Client: This site mixes acidic side chains with aromatic rings, cysteines and exposed backbone, mostly on loops. How does an antibody satisfy those charges while covering the nonpolar surface between them? The target is a bacterial cytoplasmic protein, or possibly one domain of it.

Its sequence is: MINHFEEAHRFSRFNRKSLESDSTCGCFYCIEIYHPEKIDDWADEDENTAICPYCGIDSVIGESSGYPITKEFLKSMHEVWF

The starting antibody Fv is: VH: EVKLEESGGGLVQPGRSMKLSCVASGFDFSEKWMNWVRQSPEKGLEWIAQILNKLQDYETYYSDSVKGRFTISRDDSKSSVYLQMKNLRSEDMGIYYCTWLRSTKSNWGQGTSVTVSS VL: DVVMTQTPLSLPVSLGDQASISCRSSQSLLRGEGYNYLHWYLQKPGQSPKLLIHRASYRASGVPDRFSGSGSGTDFTLKISRVEAEDLGVYFCSQFLDNSYTFGGGTKLELK

Modelled complex:
């Protein structure tokens, strides 16, 4: 059985390059959806993992993940991961 | 450069009120969740209150120790967050920090001292 | 509330010693199979707390590699491989999930 909400999590790490080419991303902690240009802070030594500009959690996925960036999908991810 | 500057502390008698202020610069303040944290010798660091941004209806959260007595608020046009403290007790004594906390970074002001003494 | 318990409360050292500080949480800080949302702060005398390690094992920007964090779930450790004078102060573990923000009681790293 494939659990899309569990698999989508890997797109929240080391995602700077893919987010820079996306037009839509969302945070599965606070459920906000926005353009990646809003991201003003990046985690780890290489600054390659997005931090949500609103809630400050490293839980952002972009459209390049291949998963729907919708409030419904993000809420389902929240239930799995938080 | 991120900068947080607290003010409004001082000496206050038990049962009285005091309002703390914090002015922020160097980041997009209006979109960030903001917190107050206090520090005392007896209790160490203690989170006090949080206020969310406009998109989340400025929702507020409080520790049980201050619920009903303290009110956090913000004015995004002034890049400021406030803590209104009512019915102060000796247990509220400490250094109060305005904070922007993230899972991978944190920013704290220098703190403002609150002394509760009869 | 998540209770954070640190040991020891005081850790006397000589410069150049290895130091080890423990933090235990009353609830797991691991979210799914992702990160442990446990953070370490250092507060030097007269200063505000500064982030040292985030998500259990990741050094904050500018933190020397003599600092390392480890652990998962409820048990976490901060290690300093060779203590320097600038490392003296009080270390706090902390967690900031679900608007339930808590700190450990602190560990004072001090000279013998």
């Amino acid at each position: 059985m494939i659990n899309h909400f569990e698999e989508a999590h890997r797109f929240s790490r080391f995602n700077r390059k893919s987010l820079e080419s996306d037009s839509t991303c969302g945070c599965f902690y606070c459920i906000e959806i926005y353009h990646p240009e809003k991201i003003d802070d990046w985690a780890d030594e290489d600054e390659n993992t997005a931090i949500c500009p609103y809630c400050g959690i490293d839980s952002v996925i972009g459209e390049s993940s291949g998963y729907p960036i919708t409030k419904e999908f993000l809420k389902s991810m929240h239930e799995v991961w938080f | 450069e991120v900068k947080l500057e607290e003010s409004g502390g001082g000496l206050v008698q038990p049962g009285r009120s005091m309002k703390l202020s914090c002015v922020a610069s160097g980041f997009d303040f209006s979109e960030k969740w903001m917190n107050w944290v206090r520090q005392s010798p007896e209790k160490g660091l203690e989170w006090i209150a949080q206020i969310l941004n406009k998109l989340q209806d400025y929702e507020t959260y409080y520790s049980d120790s201050v619920k009903g007595r303290f009110t956090i608020s913000r004015d995004d046009s002034k890049s400021s967050v406030y803590l209104q403290m009512k019915n102060l007790r000796s247990e509220d004594m400490g250094i109060y920090y305005c904070t922007w906390l993230r899972s991978t970074k944190s920013n704290w002001g220098q703190g403002t001292s609150v002394t509760v003494s009869s | 509330d998540v209770v954070m318990t640190q040991t020891p409360l005081s850790l006397p050292v000589s410069l150049g010693d290895q130091a080890s500080i423990s933090c235990r949480s009353s609830q797991s800080l691991l979210r799914g199979e992702g990160y442990n949302y446990l953070h370490w702060y250092l507060q030097k005398p007269g200063q505000s707390p500064k982030l040292l390690i985030h998500r259990a094992s990741y050094r904050a920007s500018g933190v020397p590699d003599r600092f390392s964090g480890s652990g998962s779930g409820t048990d976490f450790t901060l290690k300093i491989s060779r203590v320097e004078a600038e490392d003296l102060g009080v270390y706090f573990c902390s967690q900031f999930l679900d608007n339930s923000y808590t700190f450990g009681g602190g560990t004072k790293l001090e000279l013998k």

Consultant: Every structure and binding effect we discuss is computed, and none is measured. Numbering runs sequentially along each chain; H: and L: mark the binder's heavy and light chains, and residues without a prefix belong to the target.

At the start, H:Lys32 pairs with Asp40, H:Arg102 and H:Lys105 with Asp41, and L:Arg55 with Asp58, while H:Trp33 lies against Tyr29, Cys30, Tyr54 and Cys55. Each mutant is compared with its parent, the best design up to that point.

Client: Is binding to the target lower or higher after H:Asn53Ser + L:Asp98Phe?

Consultant: Higher, by prediction, so this mutant becomes the parent. In CDR-H2, serine only grazes Tyr54, as asparagine does. In CDR-L3, a backbone hydrogen bond to Tyr29 gives way to a glancing contact, and elsewhere H:Leu55 gains packing against Glu32. Shedding a negative charge may suit an acidic target, but neither edit can be credited alone.

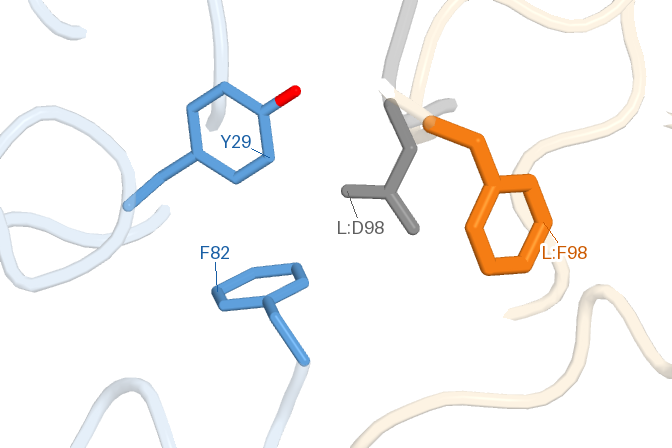
L:Asp98Phe, with the old side chain in gray, the new one in orange, and target residues Tyr29 and Phe82 in blue. In every panel, a dashed line is a polar contact in that particular model; the description keeps to bonds found in a majority of the models.

Client: Evaluate H:Trp33Tyr: better binder, worse binder, or equivalent?

Consultant: A worse binder in the model. This CDR-H1 tryptophan covers Cys30, Tyr54 and Cys55, whereas tyrosine reaches only the last two. The hydrogen bond from L:Tyr35 to Arg13 also disappears. A single ring is probably too small to span the patch.

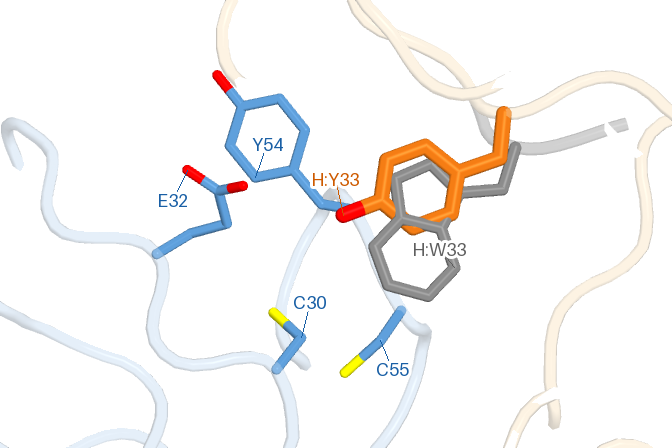
H:Trp33Tyr beside target residues Cys30, Glu32, Tyr54 and Cys55.

Client: Briefly: L:Gly32Met and binding?

Consultant: No predicted effect, so glycine stays. In CDR-L1, it just brushes His9 and Trp81. Methionine makes a backbone hydrogen bond to His9 and nestles against His9, Phe28, Ser59, Trp81 and Phe82. Perhaps the cost of ordering a flexible side chain cancels the benefit of all that added contact.

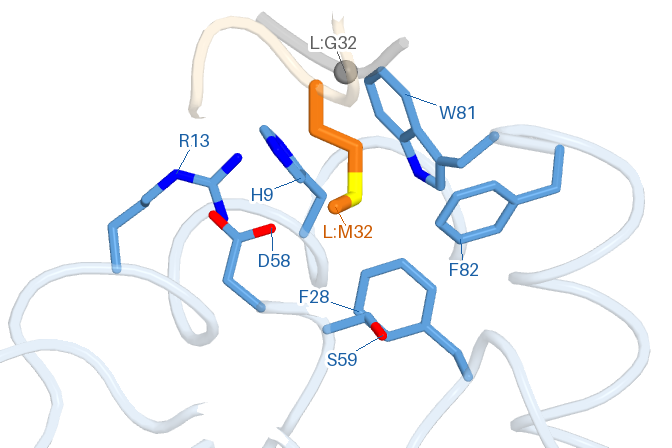
L:Gly32Met among target residues including His9, Phe28, Ser59, Trp81 and Phe82.

Client: I need a binder at least as good as the parent. Does L:Phe98Ile clear that bar?

Consultant: Yes, it is predicted to match the parent, though it is not carried forward. Phenylalanine hardly reaches Tyr29, and isoleucine has no lasting target contact, while H:Glu31 gains packing on Tyr54. Exchanging two hydrophobic groups that scarcely meet the target seems to matter little.

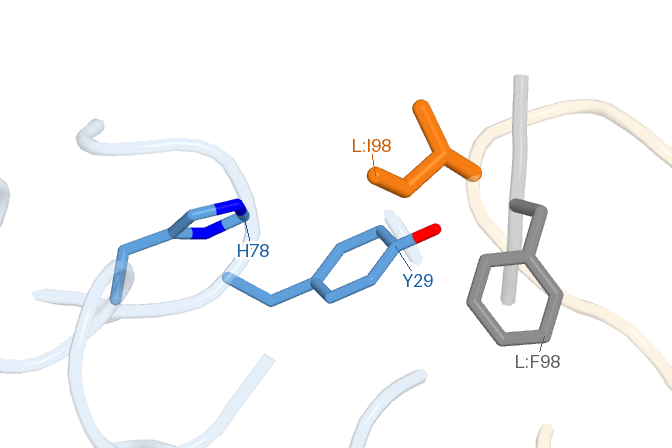
L:Phe98Ile with target residues Tyr29 and His78.

Client: Is binding lower or higher after L:Tyr37Ser?

Consultant: Much lower, as computed. The CDR-L1 tyrosine rests against Ile57 and Asp58 and hydrogen-bonds to Asp58. The mutant cannot be placed reliably on the target, so its contacts are unknown. Serine keeps a hydroxyl, but presumably lacks both the reach and the packing surface that the ring supplies.

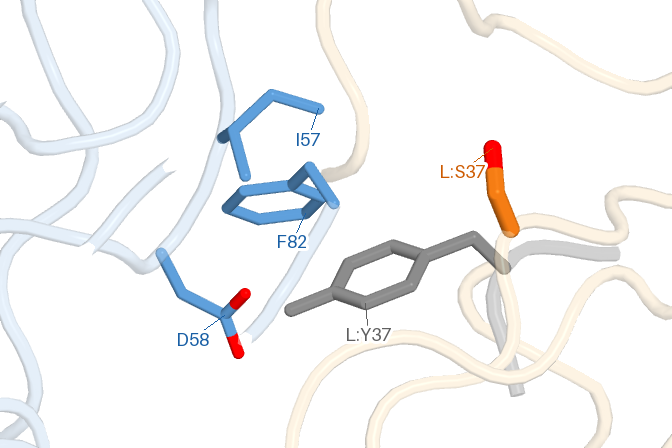
L:Tyr37Ser laid onto the parent's pose, with target residues Ile57, Asp58 and Phe82.

Client: How would you rate H:Gln56Leu: better, worse, or equivalent?

Consultant: Worse in predicted binding. Glutamine in CDR-H2 lies against Glu32 and hydrogen-bonds to it, while the leucine mutant has no dependable bound arrangement. Leucine is similar in size but its side chain cannot donate a hydrogen bond, which likely makes it a poor neighbor for a carboxylate.

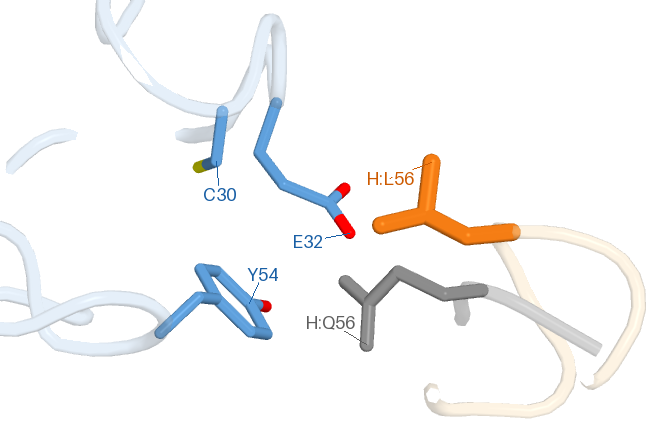
H:Gln56Leu with target residues Cys30, Glu32 and Tyr54.

Client: In short, what does H:Leu101Tyr do to binding?

Consultant: Essentially nothing in the model, and leucine is retained. This CDR-H3 residue skims Cys55, and tyrosine skims both Cys55 and Gly56. Neither engages firmly, so the larger ring apparently finds little to exploit.

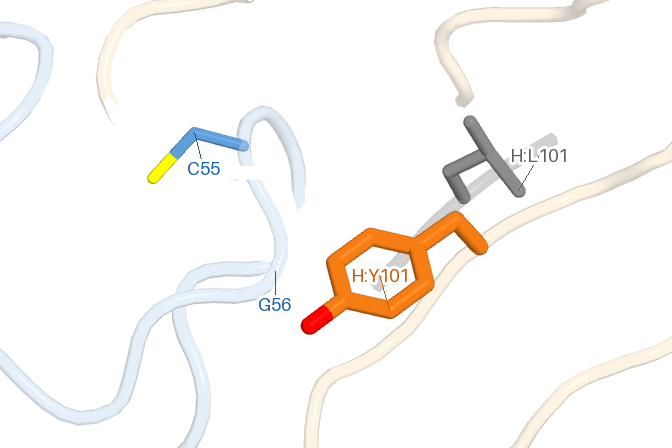
H:Leu101Tyr near target residues Cys55 and Gly56.

Client: Is the L:Phe98Thr mutant at least as good as the parent?

Consultant: Yes, it is predicted to surpass the parent, and it takes over that role. Direct contacts do not explain why: phenylalanine's faint touch on Tyr29 goes, and threonine holds no steady contact. H:Arg102 loses a salt bridge to Asp40, and H:Glu31 gains packing on Tyr54, but isoleucine brings that same gain without benefit. A small, neutral, polar residue may simply suit this loop.

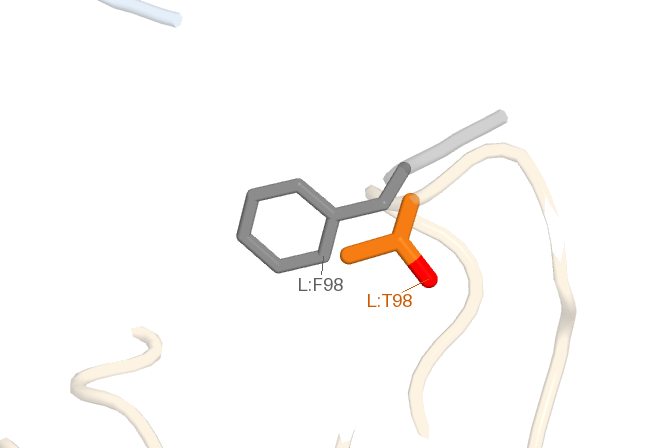
L:Phe98Thr, with no target residue close enough to be drawn.

Client: Does binding go down or up with L:Gly32Val?

Consultant: Down, according to the prediction. Valine packs against Trp81, which glycine only brushes, but contacts shift elsewhere. H:Arg102 gains a salt bridge to Asp40 and a hydrogen bond to the Pro53 backbone, while H:Lys32 loses its own bond to that backbone. H:Glu31 also stops packing on Tyr54, and L:Tyr35 on His9. A branched residue may be harder to accommodate here than glycine or pliable methionine.

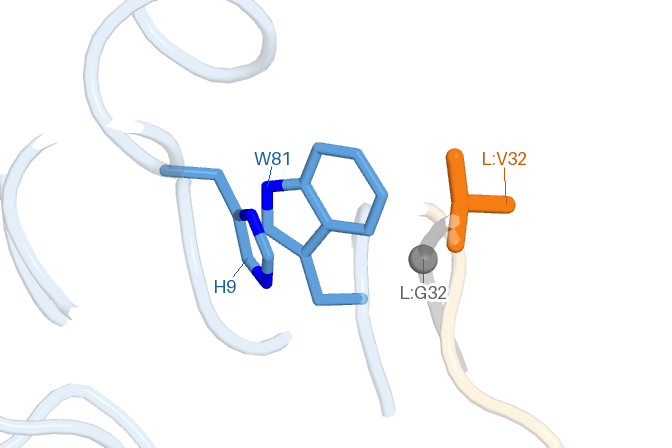
L:Gly32Val beside target residues His9 and Trp81.

Client: Evaluate H:Lys105Tyr: better binder, worse binder, or equivalent?

Consultant: A far worse binder, as modelled. The CDR-H3 lysine lies against Asp41, and tyrosine scarcely reaches it. Although this parent shows no salt bridge between the two, a flexible, positively charged chain probably complements the acidic loop much better than a rigid neutral ring.

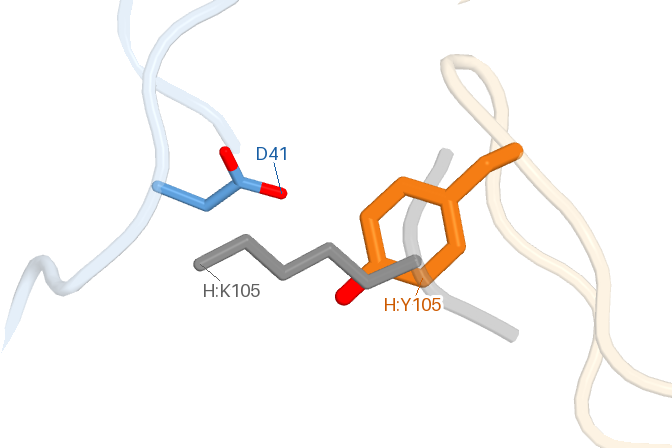
H:Lys105Tyr with target residue Asp41, the parent laid onto the mutant's pose.

Client: Briefly: H:Thr104Lys + L:Tyr37Ile and binding?

Consultant: The pair is expected to impair it severely. In the parent, H:Thr104 of CDR-H3 hydrogen-bonds to Asp41 through both backbone and side chain. L:Tyr37 hydrogen-bonds to Asp58 and contacts Ile57, Asp58 and Phe82. No trustworthy pose emerges for the mutant. Given the serine result, losing the tyrosine could be enough, so the lysine's own effect remains unknown.

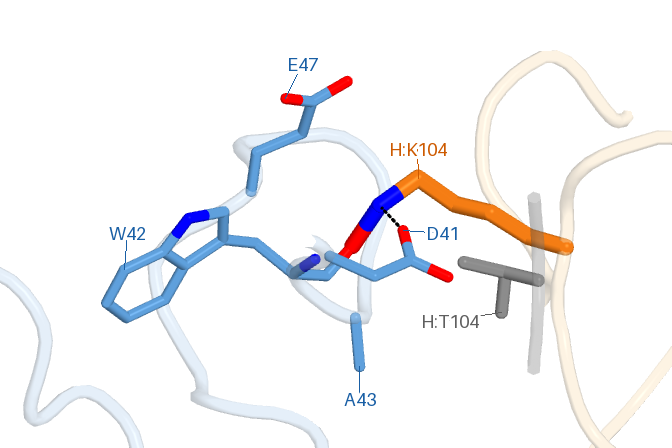
H:Thr104Lys with target residues Asp41, Trp42, Ala43 and Glu47.

Client: I need to match the parent or beat it. Does H:Arg102Gln manage that?

Consultant: No, its predicted binding falls short. This CDR-H3 arginine stretches along Cys55, Gly56 and Ile57, whereas glutamine keeps only Gly56. The shorter chain covers less surface, and giving up a positive charge near the target's aspartates may add to the cost.

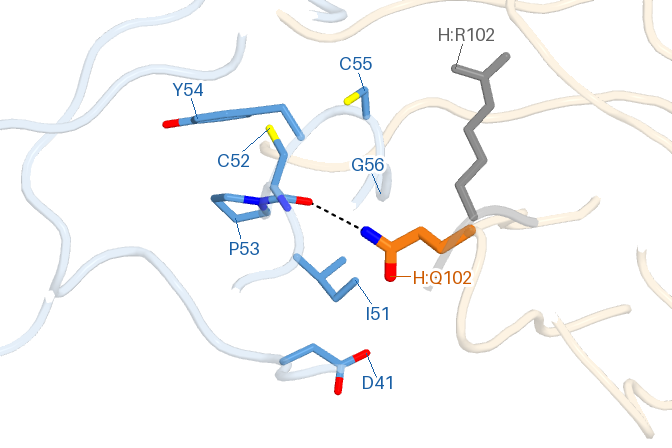
H:Arg102Gln among target residues including Asp41, Ile51, Cys55 and Gly56.

Client: Is binding lower or higher after H:Trp33Val?

Consultant: Far lower, by prediction. The indole that covers Cys30, Tyr54 and Cys55 is gone, and the mutant's placement is too uncertain to describe. With tyrosine worse and valine far worse, the likely requirement is a broad, flat surface that a small hydrophobic group cannot provide.

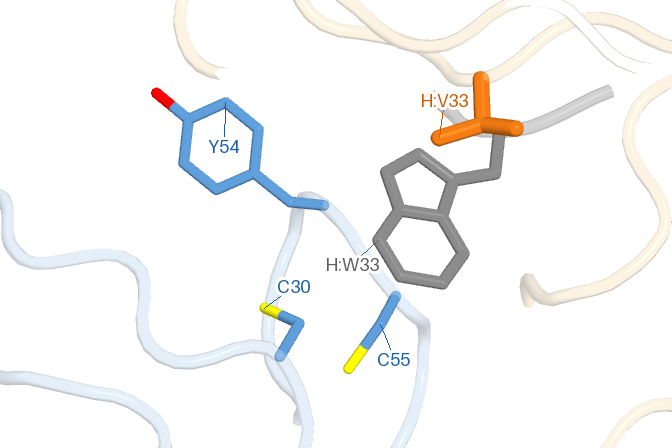
H:Trp33Val with target residues Cys30, Tyr54 and Cys55.

Client: Your verdict on L:Gly32Lys: better, worse, or equivalent?

Consultant: Far worse in computed binding. Glycine sits at the fringe of His9 and Trp81, and the lysine mutant yields no reliable complex to compare. Since methionine is tolerated, length alone is an unlikely cause. Pushing a charge into this largely aromatic neighborhood may be the problem.

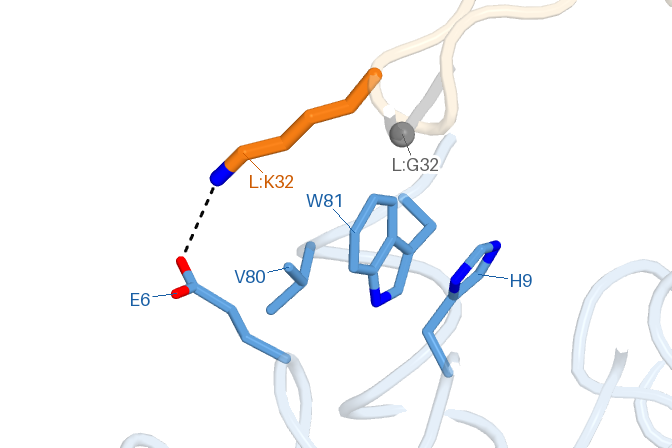
L:Gly32Lys with target residues Glu6, His9, Val80 and Trp81.

Client: H:Ser103Val and binding?

Consultant: It improves predicted binding, and this mutant becomes the parent. Serine in CDR-H3 hydrogen-bonds to Asp41. Valine instead packs against Ile57 and Asp58, while its backbone hydrogen-bonds to that of Gly56. L:Tyr35 loses packing on His9, and L:Tyr37 on Ile57. Valine favors an extended backbone and adds nonpolar surface, which together plausibly outweigh those losses.

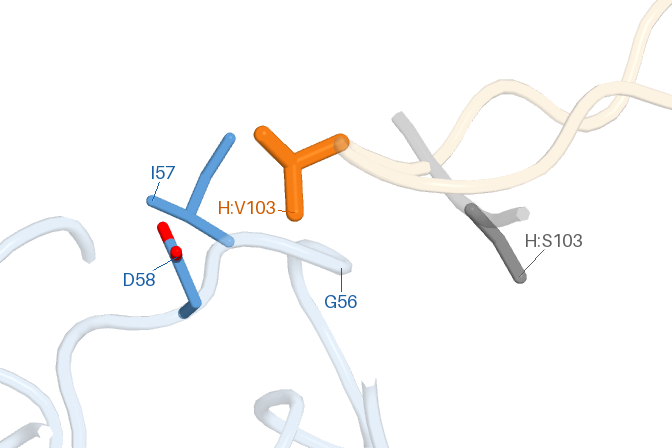
H:Ser103Val with target residues Gly56, Ile57 and Asp58, the parent laid onto the mutant's pose.

Client: Does L:Tyr35Phe clear the bar set by this parent?

Consultant: Yes, it matches it in the model, but tyrosine stays. This CDR-L1 residue leans on Arg13 and hydrogen-bonds to it. Phenylalanine gives up the bond and packs against both Arg13 and His9. Either the hydroxyl contributes little or the added packing makes up for it.

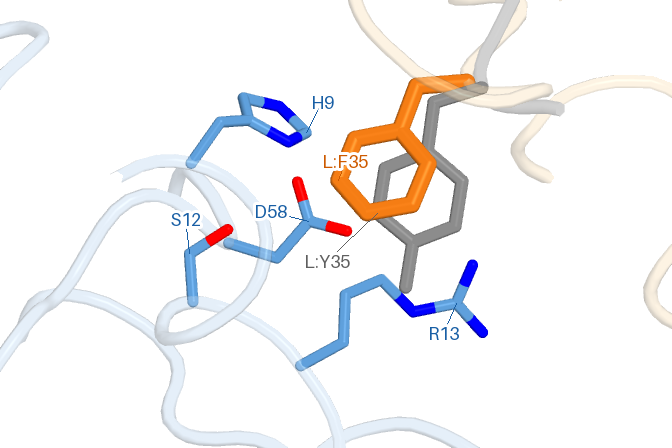
L:Tyr35Phe beside target residues His9, Ser12, Arg13 and Asp58.

Client: Is binding lower or higher after L:Phe96Met?

Consultant: Neither; it is predicted to be essentially the same, and the parent stands. In CDR-L3, a marginal contact with Tyr29 becomes a marginal one with Ile57. Tyr29 gains packing from H:Trp33 and a backbone hydrogen bond from L:Asn99, while L:Tyr37 loses packing on Asp58. These shifts appear to balance.

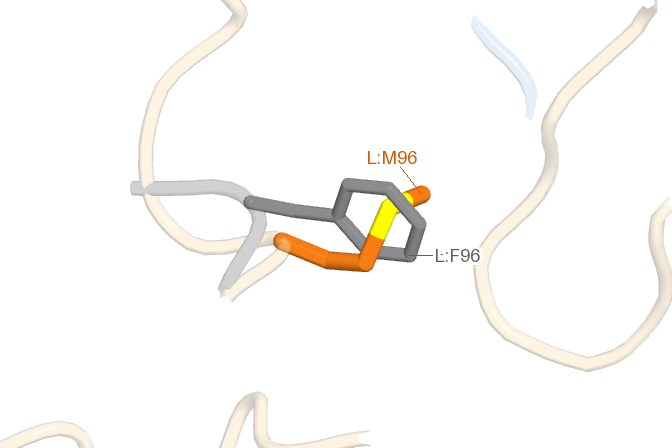
L:Phe96Met, with no target residue near enough to be shown.

Client: Which design comes out best overall?

Consultant: The one carrying H:Asn53Ser + H:Ser103Val + L:Asp98Thr relative to the start. Its predicted binding is far better than the starting design's, and its interface is modelled with moderate confidence.

Its sequence is: VH: EVKLEESGGGLVQPGRSMKLSCVASGFDFSEKWMNWVRQSPEKGLEWIAQILSKLQDYETYYSDSVKGRFTISRDDSKSSVYLQMKNLRSEDMGIYYCTWLRVTKSNWGQGTSVTVSS VL: DVVMTQTPLSLPVSLGDQASISCRSSQSLLRGEGYNYLHWYLQKPGQSPKLLIHRASYRASGVPDRFSGSGSGTDFTLKISRVEAEDLGVYFCSQFLTNSYTFGGGTKLELK

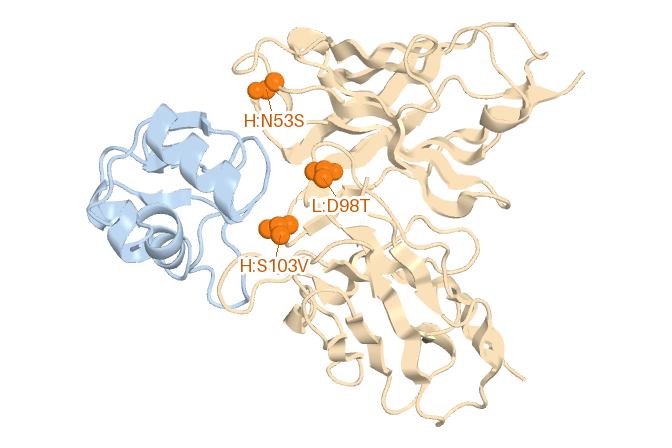
The whole final complex, with the target in pale blue, the binder in pale orange, and side chains that differ from the start as orange spheres.

Client: So what does this target want from a binder?

Consultant: The predictions favor two aromatic anchors: the broad ring of H:Trp33 across Cys30, Tyr54 and Cys55, and L:Tyr37 with both ring and hydroxyl against Asp58. They also favor positive charge at H:Arg102 and H:Lys105, both paired with Asp41 in the final model, and a hydrogen-bond donor at H:Gln56 for Glu32. Further salt bridges join H:Glu31 to Lys38, H:Lys32 to Asp40, and L:Arg55 to Asp44 and Asp58, though no mutant tests those positions.

Compact side chains are preferred at two places: nonpolar H:Val103 along Gly56, Ile57 and Asp58, and polar L:Thr98, whose backbone hydrogen-bonds to Tyr29 in the final model. Changes at H:Leu101, L:Tyr35 and L:Phe96 to the residues discussed bring no expected gain. The predictions argue against shrinking the aromatic anchors, neutralizing the basic residues of CDR-H3, facing Glu32 with leucine, or replacing L:Gly32 with valine or lysine.